# A helical minibinder against ribosomal protein bL21

The starting design is a 92-residue helical minibinder that lays its first and third helices against large ribosomal subunit protein bL21 from a Candidatus Saccharibacteria bacterium. All structures and binding outcomes here are computed; none comes from an experiment.

Target: MKKAVIVSGGVQHLVAEGDVIEVNFVGDKKTIDFTPIMIVDGKESVLESKKLEAVRVSAKVLEQLQGDKVVALRYKAKKRVHTKRGHRQKLTKLQVTSIK

Starting design: HHSEEESEEDKRIRKTIKVLKKIVERMMTIVDNDELSKKQIRQQLRKVRRLKRIVRRLLRKVDKDNKELVRALKKLIEVLKLIRRMLKKKMQ

This is the structural model for those sequences.
Amino acid sequence: MKKAVIVSGGVQHLVAEGDVIEVNFVGDKKTIDFTPIMIVDGKESVLESKKLEAVRVSAKVLEQLQGDKVVALRYKAKKRVHTKRGHRQKLTKLQVTSIK
Amino acid sequence: HHSEEESEEDKRIRKTIKVLKKIVERMMTIVDNDELSKKQIRQQLRKVRRLKRIVRRLLRKVDKDNKELVRALKKLIEVLKLIRRMLKKKMQ
């Protein structure tokens, strides 16, 4: 029903109360609050910052995860440097507890 | 002595931001609620691309010290990125 857009680790998520999402590692916290950039409520979506100042998206940390390997490419000015790096991305599994 | 008043260019950008916010709000409502045909999804993806170009152009023109407008333009980009992902997921 009521949904919110949050940004965590540069990634945007559309979430509703009860949703479980995976975000980039957020440290050793048990709970997290977000200030949403948008509220989506059925027939209406709100991007106006003054209406959103008091709104909070609360989530609890369910677990810390290791994700799939991430391959990163680096470029130099005149020449591509192809360096394959295997690295497991740290992720945090969250459950949205409220949007108020 | 810098003027505390907003430039004429920033005044025009502010008005454009108000229009863009309404467009993006309507797009999000449609994408979140409506069943769209593949043709309609492709049309919305083209609109997202056009809107992102417009917002990026405004970011280049806006007075970087006008933090309110910079933040508003950046929020528009973030929501457009999300709308694009939602549309691409519907295409699957």

On binder helix 1, Lys21, Glu25 and Met28 cover the target's Met38, Val40 and Leu47, while Lys21 and Asp32 form salt bridges with target Glu48 and Lys3, respectively. On helix 3, Val79, Leu82 and Met86 meet a hydrophobic strand surface made of target Val5, Leu14, Ile37 and Met38. The binder's Glu78 and Arg85 hydrogen-bond to target Gln12.

## V24S

V24S leaves predicted binding essentially unchanged. Valine and serine both only graze target Met38 and Leu47, so there is probably little packing to lose. Elsewhere, binder Lys75 gains a hydrogen bond to target Ser49.

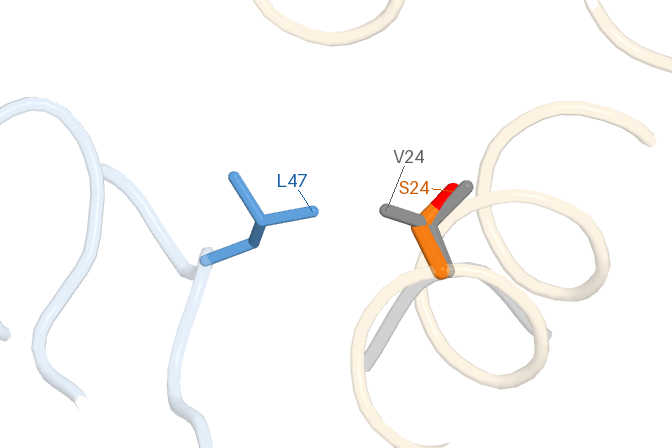
V24S beside target Leu47, with the old side chain gray, the new one orange and target residues blue. Dashes in these pictures mark polar contacts in a single prediction; only those that persist from model to model count as bonds in the text.

## E25N

The E25N mutant ranks worse. Glu25 lies along target Met38, Ser45 and Leu47 and hydrogen-bonds to the Leu47 backbone. Asparagine retains only the Ser45 contact, apparently too short to span this stretch.

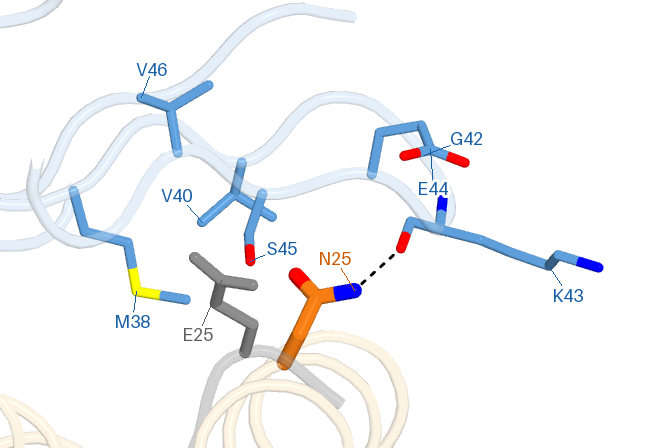
E25N with target Met38, Val40 and Gly42 through Val46.

## L76F

With L76F, the ranking holds about level. Both side chains rest on target Leu47, and the larger ring finds no additional partner.

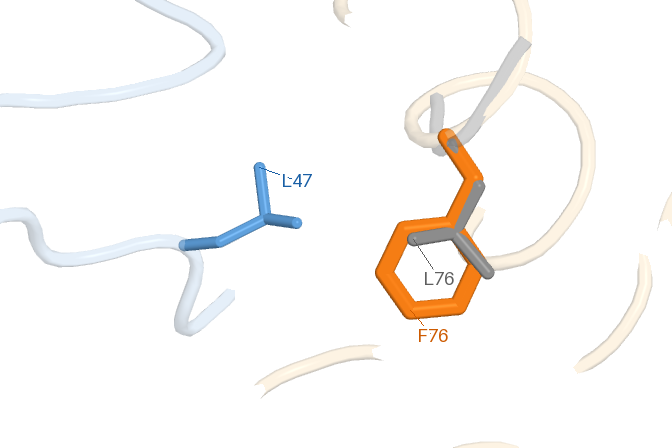
L76F beside target Leu47.

## V79M

V79M sharply reduces predicted binding. Valine sits on target Ile37 and Met38; methionine also reaches Val5 and Leu47, and binder Lys75 gains contacts. However, binder Glu25 loses target Met38 and binder Leu82 loses target Leu14. The longer side chain may disturb the fit of its neighbours.

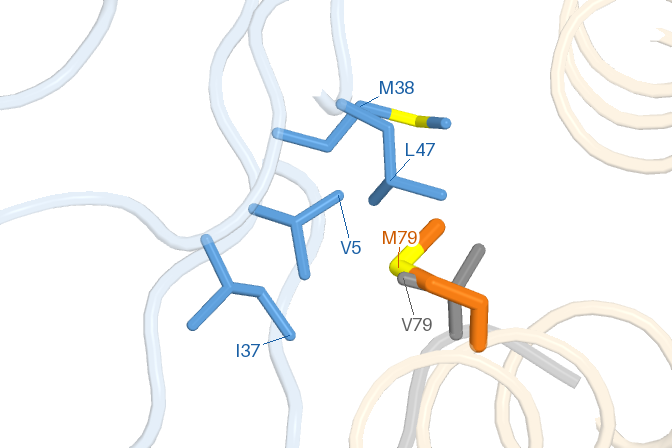
V79M among target Val5, Ile37, Met38 and Leu47.

## L82H

The L82H mutant ranks far worse. Leucine nestles against target Val5, Gln12 and Leu14, whereas the histidine design cannot be placed reliably on the target. A polar ring plausibly suits this largely hydrophobic spot poorly.

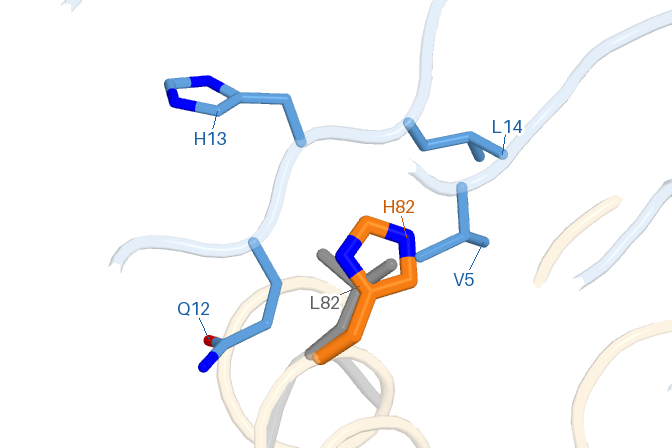
L82H laid onto the earlier pose, with target Val5, Gln12, His13 and Leu14.

## L82I

For L82I, predicted binding is about the same. Isoleucine keeps leucine's partners and adds target His13, while binder Lys75 picks up target Ile37 and Leu47. Similar size and chemistry probably explain the tolerance. The starting design remains the running best.

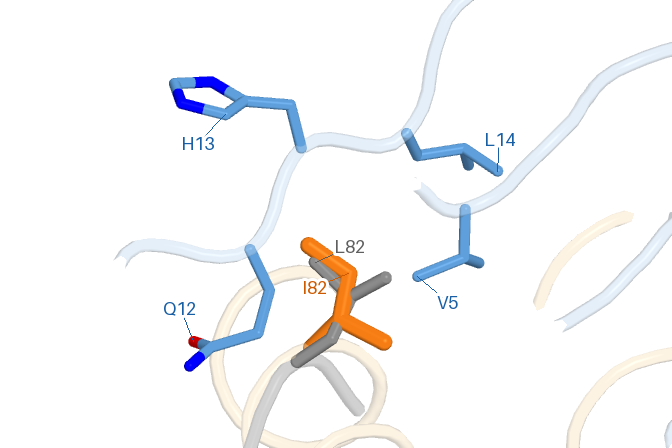
L82I with target Val5, Gln12, His13 and Leu14.

## E78F

E78F makes little difference to the ranking. Phenylalanine packs against target Val7 and Gln12, and a hydrogen bond from its backbone to Gln12 takes the place of the glutamate's. Losses may offset this, since binder Arg85 gives up a bond to Gln12 and helix 1 sheds some packing.

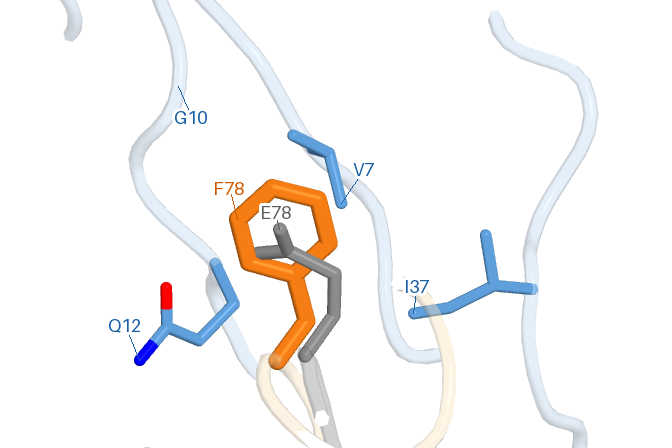
E78F near target Val7, Gly10, Gln12 and Ile37.

## V79T

With V79T, predicted binding is greatly reduced. Threonine has valine's shape but swaps a methyl for a hydroxyl, and it loses target Ile37 while keeping Met38. Binder Lys75 gains a bond to target Ser49, evidently no compensation. Taken with methionine, this suggests that position 79 needs both compactness and hydrophobicity.

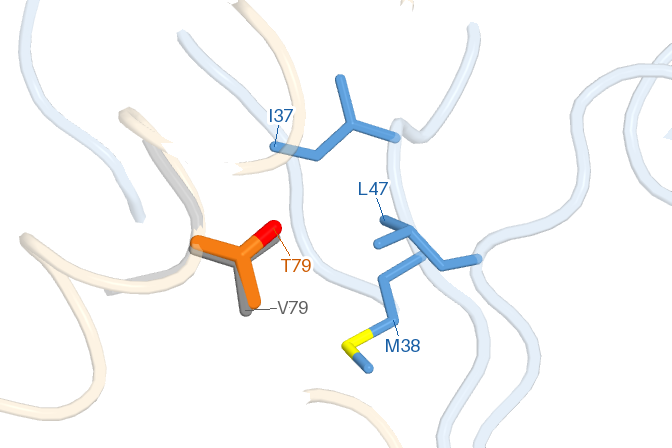
V79T with target Ile37, Met38 and Leu47.

## K75D

K75D ranks better and becomes the running best. Lysine only brushes target Ile37, Leu47 and Ser49. Aspartate settles against Ile37, and the binder's Val24 and Val79 now pack against Leu47. The shorter side chain may let the helices seat more closely, and its negative charge may help a very basic binder near target Lys50.

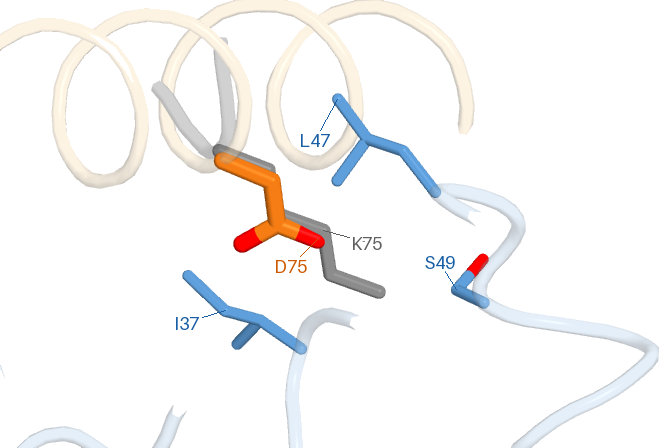
K75D with target Ile37, Leu47 and Ser49.

## R26K

Adding R26K to the K75D design leaves predicted binding unchanged. Neither residue makes lasting contact with the target, and the positive charge is conserved.

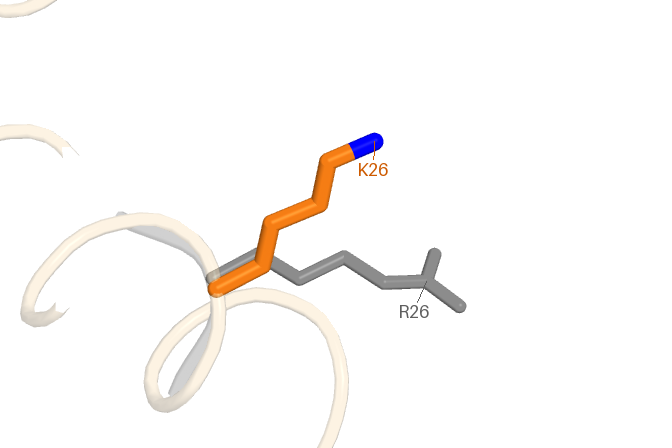
R26K, with no target residue close enough to draw.

## K81Q

The K81Q mutant ranks level with the running best. Glutamine hydrogen-bonds to target Gln12, which lysine only skims in this design, and binder Glu78 adds packing there. Gln12 already has polar partners, so another may be worth little.

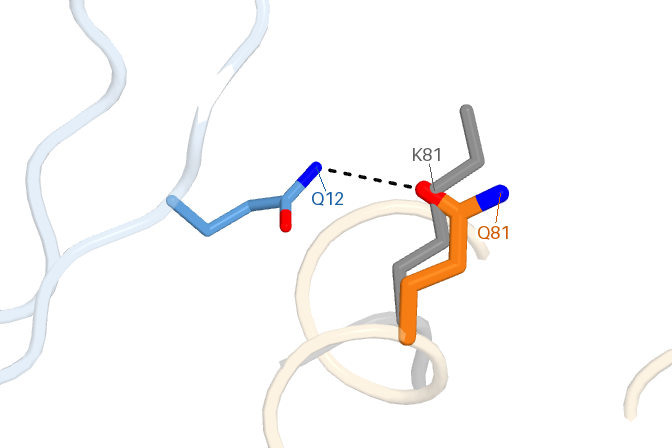
K81Q beside target Gln12.

## E25K

Predicted binding improves with E25K, which joins K75D in the running best. Lysine gives up glutamate's contact with target Met38 and its bond to the Leu47 backbone, but runs along Ser45, Val46 and Leu47 and forms a salt bridge with Glu48.

Binder Lys21 loses its own bridge to Glu48, Thr29 its bond to target Ser45, and Leu76 its contact with Leu47. The likely advantage is that lysine keeps the reach asparagine lacked while putting a positive charge near the acidic Glu48.

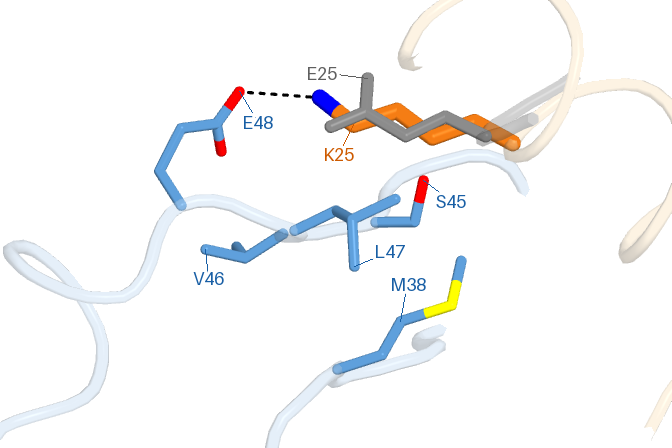
E25K with target Met38, Ser45, Val46, Leu47 and Glu48.

## T29V

T29V, made on the K75D/E25K design, ranks about the same. Threonine by now only grazes target Gly42, whereas valine leans on Lys43. Elsewhere, gains at target Met38 and Leu14 come with losses at Leu47 and Val7, and these may cancel.

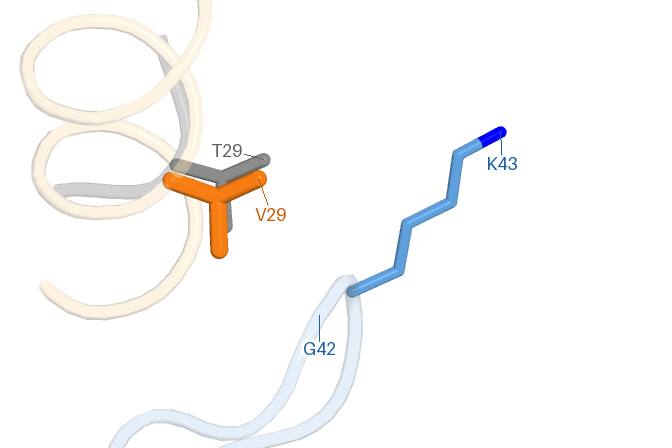
T29V near target Gly42 and Lys43.

## E78N

Predicted binding holds steady with E78N. In the running best, glutamate packs against target Val7, Gln12 and Ile37 and hydrogen-bonds to Gln12. Asparagine does all of this too, so the charge appears dispensable.

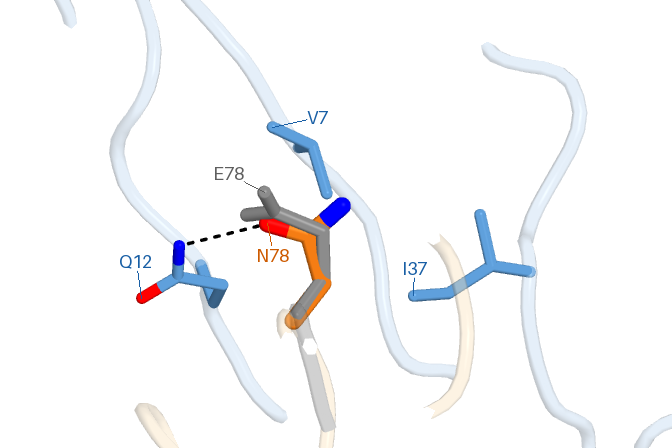
E78N with target Val7, Gln12 and Ile37.

## V24T

The V24T mutant shows no real change in rank. Threonine preserves valine's contact with target Leu47. The same replacement was costly at position 79, which suggests that position 24 lies in a more forgiving part of the interface.

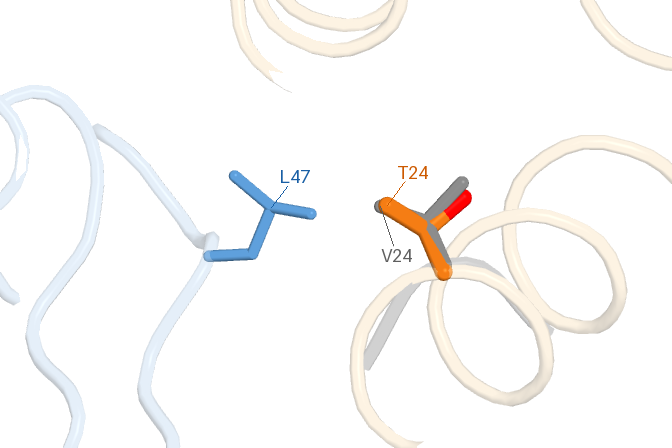
V24T beside target Leu47.

## K89E

K89E leaves predicted binding where it was. Neither side chain engages the target steadily, so the benefit of removing a lysine at position 75 was probably local.

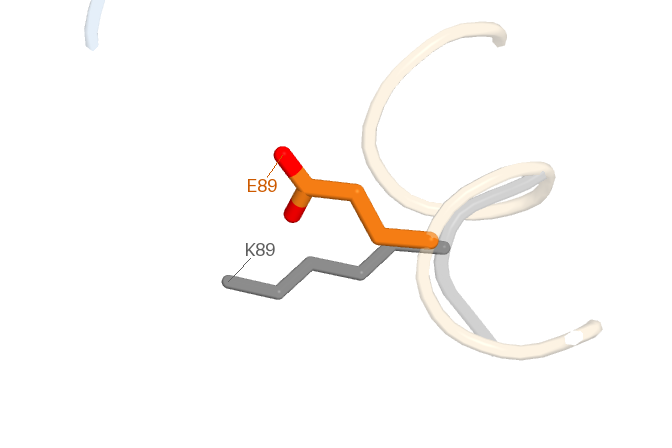
K89E, with no target residue within drawing range.

## K47L

The K47L mutant ranks far worse. The binder's Lys47, on helix 2, has no stable target contact, but leucine there packs against target Gln12 and Leu14 in a different pose. An exposed hydrophobic side chain may invite a competing, poorer way of docking.

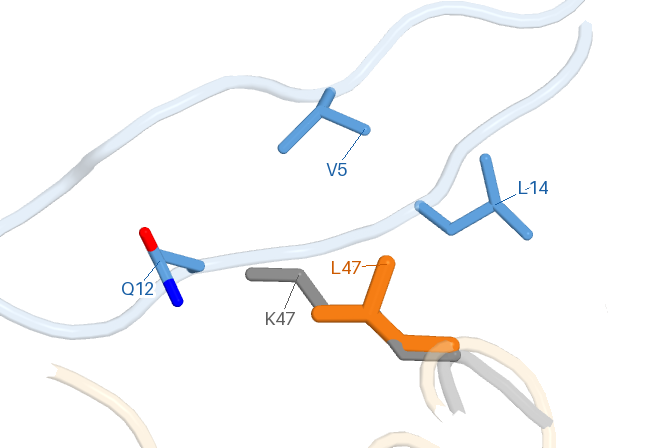
K47L with the old binder laid onto the new pose, beside target Val5, Gln12 and Leu14.

## K74I

With K74I, predicted binding is unchanged. Both lysine and isoleucine stay clear of the target, so an added hydrophobic residue does not always upset the pose.

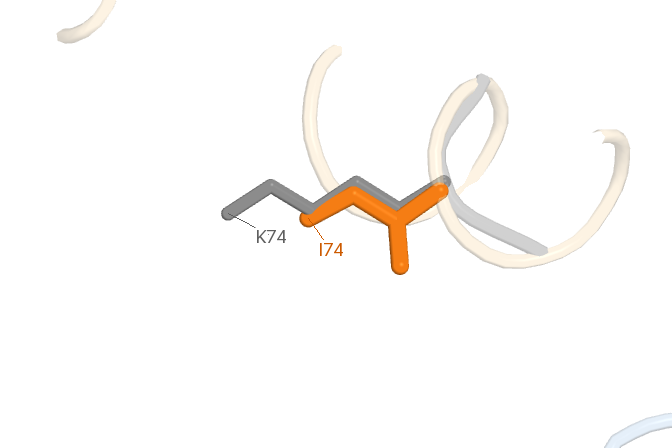
K74I, with no target residue near enough to show.

## L82F

L82F cuts predicted binding substantially. Phenylalanine retains target Gln12, His13 and Leu14 but loses Val5. Binder Glu78 and Met86 lose target Val7 and Leu14, respectively, and Lys21 loses its bond to the target Leu47 backbone, although Lys25 gains Met38. With histidine also faring badly and isoleucine tolerated, the site seems to want a branched aliphatic side chain rather than a ring.

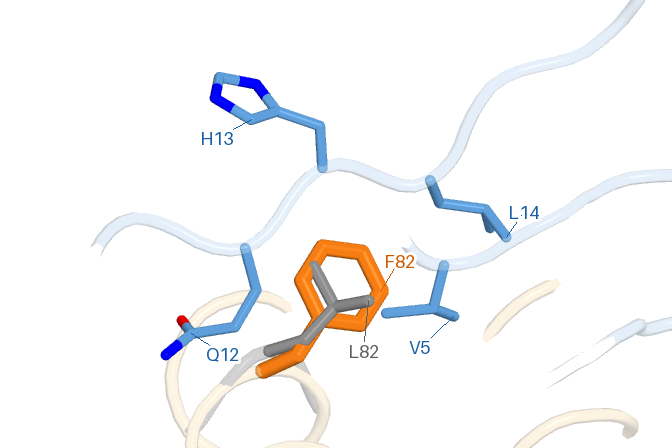
L82F with target Val5, Gln12, His13 and Leu14.

## The E25K/K75D design

The best design overall carries E25K/K75D and ranks far better than the start, with a confidently predicted interface. At its edge, binder Glu68 forms a salt bridge with target Lys50, and binder Arg71 rests on target Ser49.

Final design: HHSEEESEEDKRIRKTIKVLKKIVKRMMTIVDNDELSKKQIRQQLRKVRRLKRIVRRLLRKVDKDNKELVRALKDLIEVLKLIRRMLKKKMQ

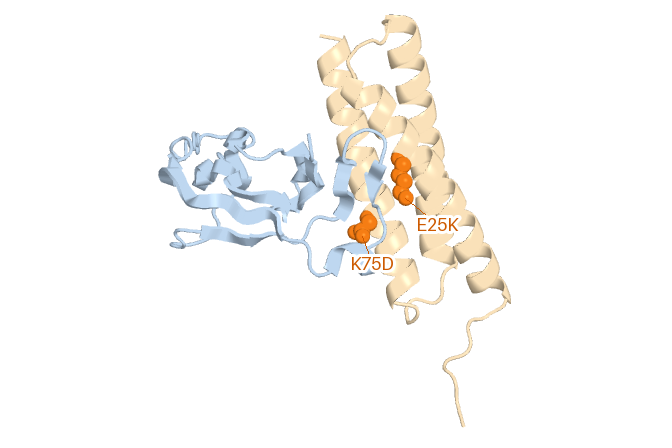
The final complex, with the target pale blue, the binder pale orange and the changed side chains as orange spheres.

## What this target wants

The predictions favor a closely fitted aliphatic centre on binder helix 3: valine at 79 against target Ile37 and Met38, and leucine or isoleucine at 82 against target Val5 and Leu14. Larger or more polar replacements at these positions are heavily penalized, even when they add contacts.

Around that centre, they favor a long, positive side chain at 25 that follows target Ser45 to Leu47 and reaches Glu48, and a short aspartate at 75 beside target Ile37. Binder Met28, Asp32, Arg85 and Met86 also hold their contacts from start to finish, though none was varied. Positions 24, 29, 76, 78 and 81 tolerate the replacements tried, without gain.

The changes to avoid, by these predictions, are shortening residue 25 to asparagine, putting a ring at 82, enlarging residue 79 or making it polar, and placing leucine at 47 on helix 2, where it can draw the binder into another pose.